# Substitutions in a minibinder against a TOMM precursor leader peptide-binding protein

The target was a TOMM precursor leader peptide-binding protein from Nonomuraea, possibly a single domain of it: MIMRPPDLIVTVGAFGAAAARLLSGPATRLADAPPAGREIDLPPATATVVLAASVPAPAVELELSRAAHLRDFAFLPVVLDHPRLRVGPVSRAGSRGCSTCYRNRVRQHAANVSAQEAVEEHHRRHPEVADRGYLAHWPALAAALAALAAQADPADTTRVRHLDLLSNTPLVSRLVPVHGCAVCAPEAAEAPQLRSIVRLRGVVEELETE

The starting binder was: IERMMVAIVSIIYHVMPDPGDAEAYVLEVWAELAGKNDAEMKKILRARYKELYDRFAGDPANKAELDKYAHEFQ

Predicted starting complex, target first:
Amino acid sequence: MIMRPPDLIVTVGAFGAAAARLLSGPATRLADAPPAGREIDLPPATATVVLAASVPAPAVELELSRAAHLRDFAFLPVVLDHPRLRVGPVSRAGSRGCSTCYRNRVRQHAANVSAQEAVEEHHRRHPEVADRGYLAHWPALAAALAALAAQADPADTTRVRHLDLLSNTPLVSRLVPVHGCAVCAPEAAEAPQLRSIVRLRGVVEELETE
Amino acid sequence: IERMMVAIVSIIYHVMPDPGDAEAYVLEVWAELAGKNDAEMKKILRARYKELYDRFAGDPANKAELDKYAHEFQ
């Protein structure tokens, strides 16, 4: 595997922690995803961040994806949305196709957006749901697909890997970037003359009230 | 390559009933894959599949799982 261990793995739930152990190296920092009102500390030298989540955690994923574009680190989501595992898209400065684009595309094609939002709200209110059981090899499957994504050509950041854990069938697709995306479109990278202060600690808190 | 990776993990965890042994073997395979291009990775994975087959196919339950994925390693 050409994957170097990430600098930081943000974890949600027991599956996420297990996948994170497989992805970790000696210098890798592990951090639980913050509850509402807490922040993720991102040192300036951070080059690679992975989210390893036992349930969808869109507020945390979207914020890490946005931070990757602002601070130019590589961000890879590894998310179990039972019975499917998703790995990708990769976020980094100058790339198209971020987690905001992914979420917008999913919502655009969702059969029932209201039901999806209710499930997401349930997960926010009941973090213990993330501690549901998982089969012993699922973390290794997640780590394997994450390792392939980490090898990705920079031009290949839009590749999204899904694994149906019931059929053990991978599906690789390409995310179509959303035109005018506030995070990854070229105009979003053109910052105002005033310097923006990116405070991951406060921004994560604001997004979690959605 | 995604299919081969998924297959090899599934085989390893089936033929090695101790999850710690399976995890150690998976990590060993991933270390060997480090720095390799797609063609090199496929060659390594085919060699590892053969090794697993030679070691574990004597038990019919293990052989059934190995044979289930044989086409991925051709």

All structures and binding changes described here were predicted by computation, and none was measured.

1. Introducing E2W into the binder sharply decreased its predicted affinity. Glu2, in the binder's first helix, had formed a salt bridge with target Arg161 while lying against Leu145, Leu148, Pro170 and Val172. Tryptophan kept most of these neighbors but lost the bridge and Leu148, and binder Val6 came away from target Pro170. Extra hydrophobic bulk apparently could not replace a well-placed carboxylate.

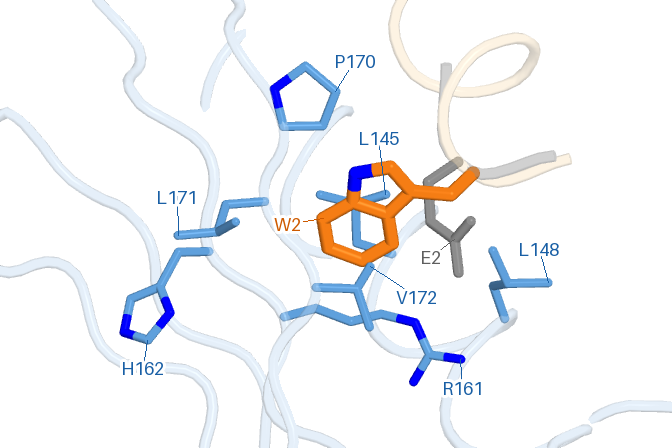
E2W, with the old side chain gray, the new one orange and target residues, including Leu145, Arg161 and Pro170, blue. Throughout, dashed lines are the polar contacts of just the one model drawn; the text counts only contacts that most of the models share.

2. With E32D, the computed affinity stayed about where it was. Neither acid made steady target contact from this spot in the second helix, so shortening the side chain probably mattered little. Binder Met41 picked up a contact with target Leu148, to no evident benefit.

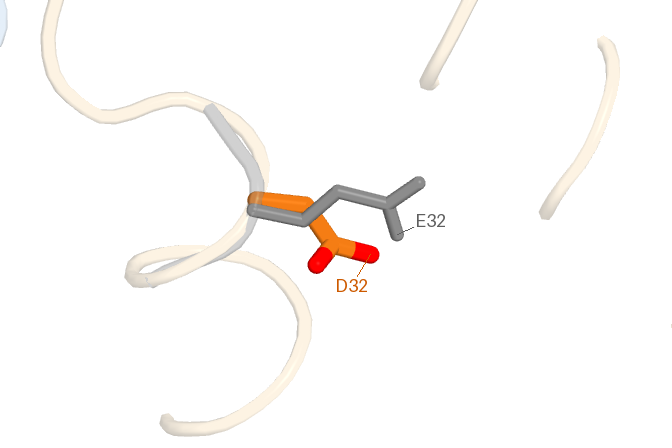
E32D, with no target residue near enough to draw.

3. When I1F was present, the binder's predicted hold loosened. Both side chains at the binder's N-terminus rested on target Leu148, but in the variant, binder Val6 lost target Pro170. The rigid ring may have fitted less easily than an aliphatic chain, nudging the first helix.

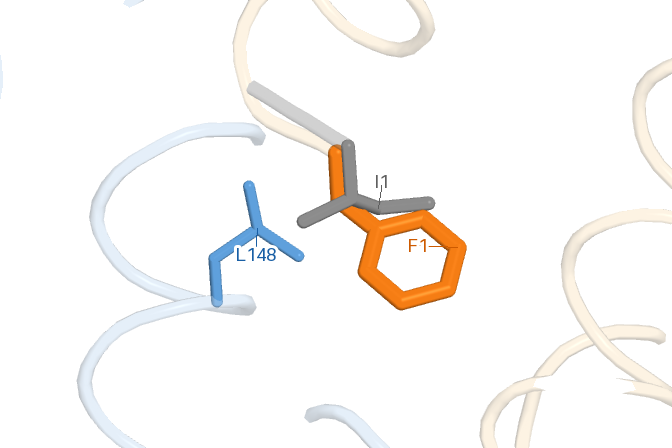
I1F beside target Leu148.

4. The modelled grip of the E32W variant neither tightened nor loosened appreciably. Even tryptophan found no lasting partner from position 32, and the contact between binder Met41 and target Leu148 reappeared. A large hydrophobic group presumably adds little without a surface to bury against.

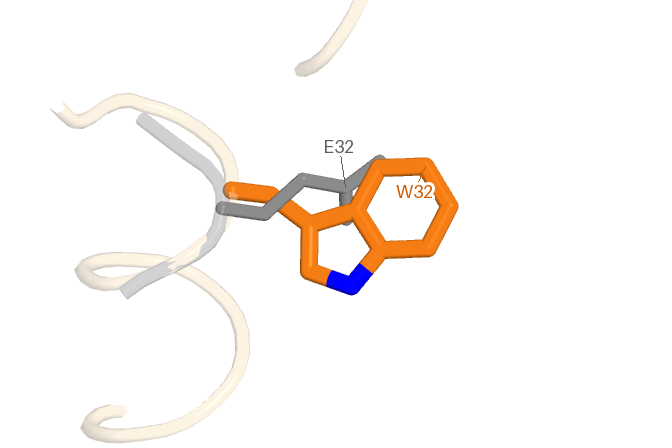
E32W, with no target residue in drawing range.

5. Introducing E23K/L33A into the second helix left the predicted affinity essentially unchanged. Lys23 lay against target Leu22 as Glu23 had, suggesting that this contact used the aliphatic stem the two share. Ala33 gave up only a glancing touch on target Met1, and binder Met41 again reached target Leu148.

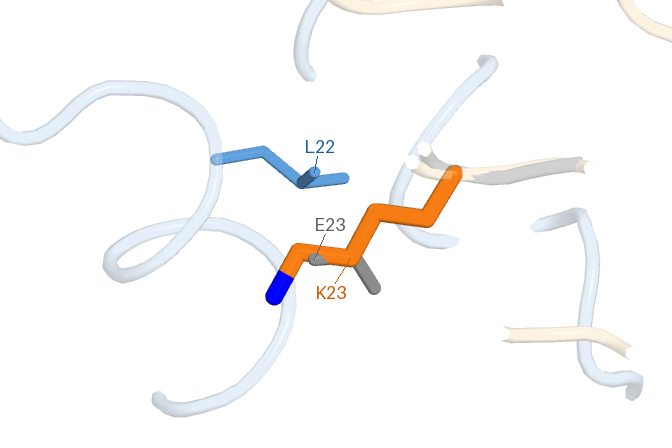
E23K beside target Leu22.

6. With E2Y/L33F, the computed affinity fell steeply. The binder could not be placed reliably, so no new contacts could be read. Tyrosine removed the charge that had paired with target Arg161, a plausible cause given trial 1, though Phe33 may have contributed.

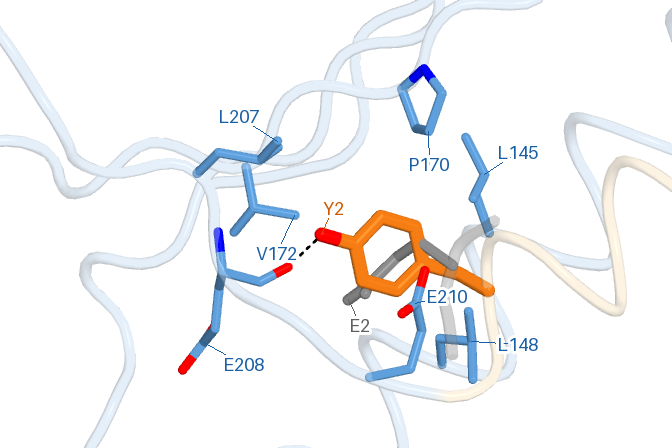
E2Y, with target residues including Leu145, Leu148, Pro170 and Val172.

7. Once V9I/M16L was present, the predicted hold tightened, and this variant became the template. Ile9, in the first helix, sat on target Ala140 and Leu141 just as valine had, while binder loop residue 16 had no steady target contact before or after. Isoleucine's extra carbon may have filled the hydrophobic patch more fully, but neither substitution was tested alone, so the credit could not be assigned.

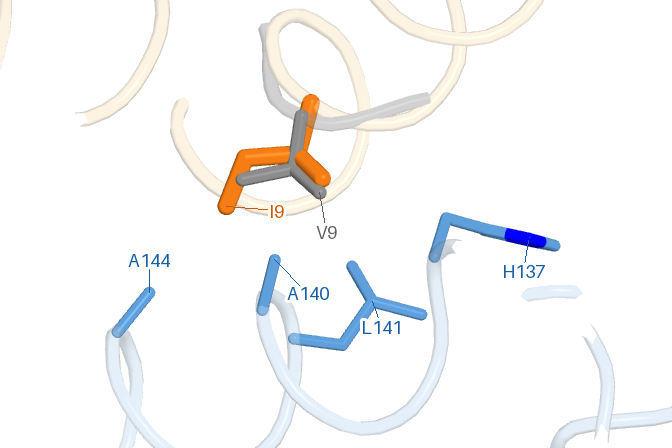
V9I among target His137, Ala140, Leu141 and Ala144.

8. The modelled grip of the I9Q variant loosened drastically. No dependable binding arrangement emerged. Where Ile9 had covered target Ala140 and Leu141, glutamine would have to bury an amide against side chains offering no hydrogen bonds, which was the likely penalty.

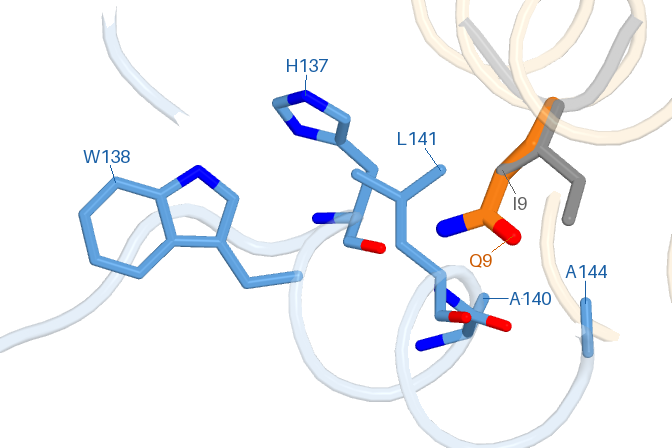
I9Q laid onto the earlier design's pose, near target Ala140, Leu141 and Ala144.

9. Introducing E2R/I9R greatly decreased the predicted affinity. Again the binder's position was uncertain. Arg2 would set a positive charge against target Arg161, and Arg9 would push another onto the nonpolar patch around target Leu141. Either could have been enough.

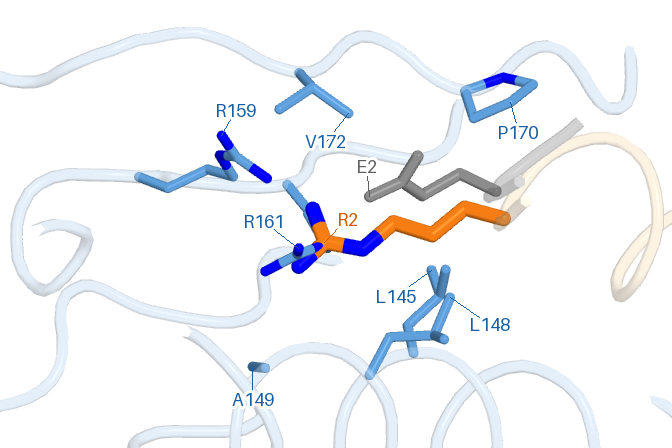
E2R laid onto the earlier design's pose, near target Leu145, Arg159 and Arg161.

10. With D38E, the computed affinity stayed much the same. This residue in the binder's third helix made no steady target contact in either form, and the substitution preserved its charge.

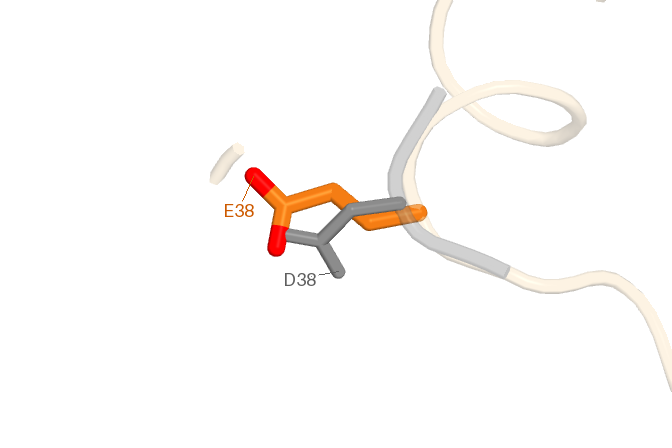
D38E, with no target residue close enough to show.

11. When A34V was present, the predicted hold remained about as firm. Ala34, in a binder loop, had only grazed target Met1 and Ile2, whereas valine settled against Ile2. A small contact with the target's N-terminal loop seemed to be worth little.

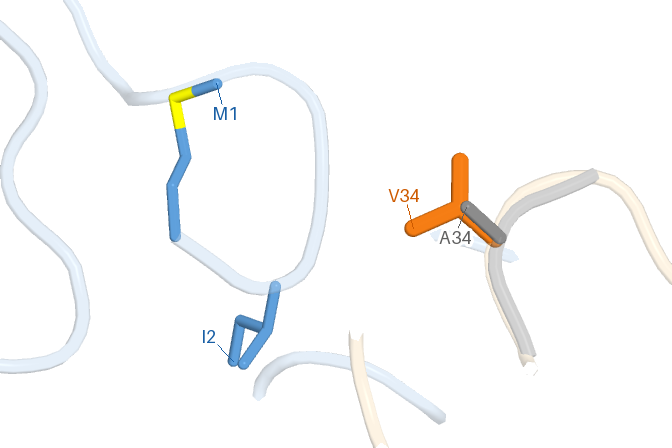
A34V beside target Met1 and Ile2.

12. The modelled grip of the E2M/Y69E variant loosened. Met2 still touched target Leu145, Arg161 and Pro170, but lost the salt bridge along with Leu148 and Val172, and binder Val6 slipped off target Pro170. In the fourth helix, Glu69 failed to keep Tyr69's hydrogen bond to target Asn168. With two polar anchors removed together, their separate costs were unknown.

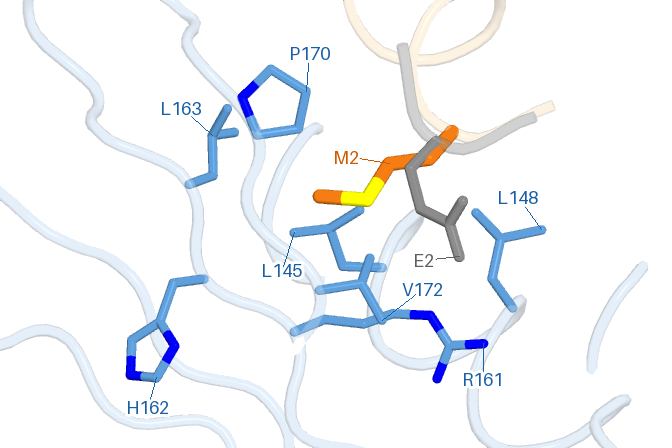
E2M among target residues including Leu145, Arg161 and Pro170.

13. Introducing E23I/A34V markedly decreased the predicted affinity. In this template, Glu23 had formed a salt bridge with target Arg21 besides resting on Leu22. Isoleucine lost the bridge and only brushed Leu22, while Val34 merely skimmed target Met1 and Ile2. Because A34V alone had been neutral, E23I was the likely cause. Charge was probably not the whole explanation, since lysine had been tolerated in the starting background, alongside L33A. A long, flexible, polar side chain may suit this site better than a β-branched one.

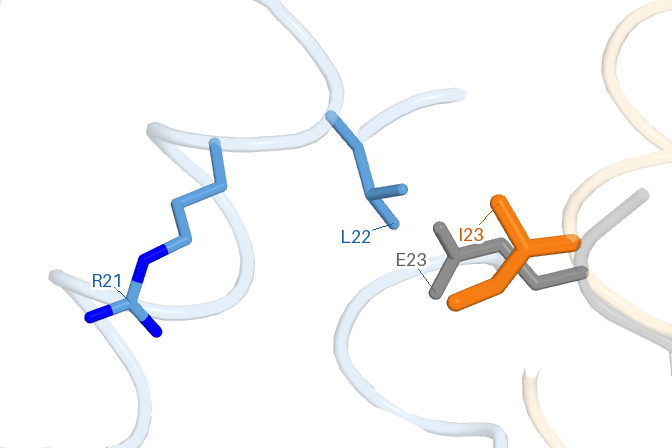
E23I beside target Arg21 and Leu22.

14. With I1M, the computed affinity rose, and the variant became the template. Binder Met1 leaned on target Leu148 just as isoleucine had, so the contacts alone did not explain the gain. A flexible, unbranched chain might adapt to that leucine more readily than either isoleucine or phenylalanine.

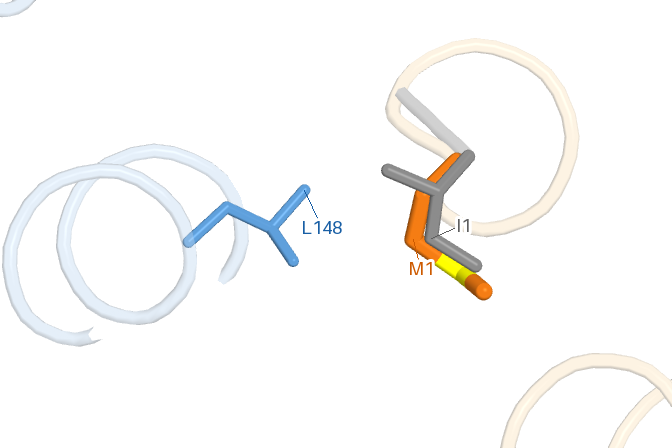
I1M beside target Leu148.

15. When S10W/Y13P was present, the predicted hold loosened severely. Ser10 had hydrogen-bonded to target Asn168, and Tyr13 had covered target Ala136, His137 and Ala140. The binder now adopted a different pose, with Trp10 against target Arg4, Pro5, Leu23 and Ala147, and Pro13 against target Met3 and Leu148. Tryptophan may have been too large for the serine's site, and proline may have distorted the first helix, but the two effects could not be separated.

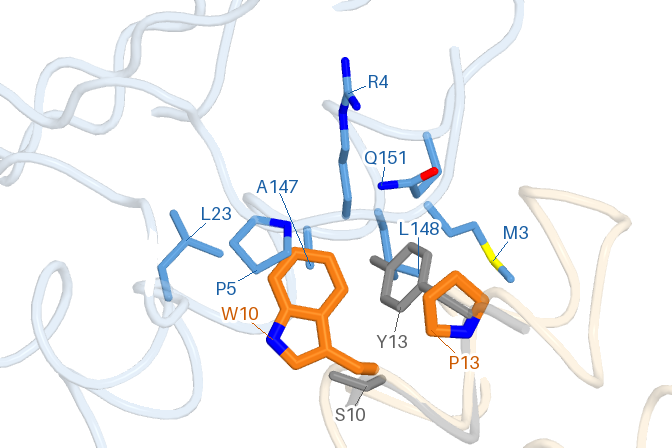
S10W/Y13P with the old binder laid onto the new pose, near target Met3, Arg4, Pro5, Leu23 and Leu148.

The best design came from trial 14, carried I1M/V9I/M16L and was predicted to bind far better than the starting binder, with a confidently modelled interface: MERMMVAIISIIYHVLPDPGDAEAYVLEVWAELAGKNDAEMKKILRARYKELYDRFAGDPANKAELDKYAHEFQ

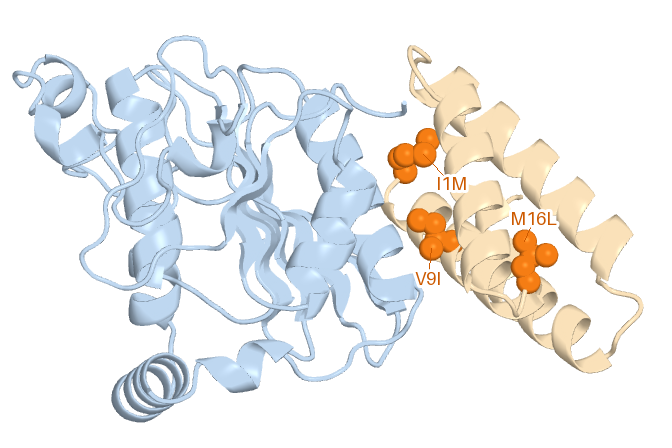
The final complex, with the target pale blue, the binder pale orange and the side chains that differ from the start as orange spheres.

The predictions favored a first helix laying aliphatic side chains along the target's hydrophobic surface: binder Met1 on Leu148, Met5 on Ala144, Val6 on Leu141, Leu163 and Pro170, and Ile9 on Ala140 and Leu141. Binder Tyr13 and Trp30 added aromatic cover around target Ala140, although Met5, Val6 and Trp30 were never varied.

The favored polar partners were binder Glu2 for target Arg161, a long polar residue at binder position 23 beside target Arg21 and Leu22, and hydrogen bonds from binder Ser10 and Tyr69 to target Asn168, though those last two were changed only alongside other substitutions.

The predictions argued against giving up the acid at binder position 2, placing polar or charged groups at 9, using phenylalanine at 1 or isoleucine at 23, and combining bulk at 10 with proline at 13. The substitutions tried alone at 32, 34 and 38 made little difference.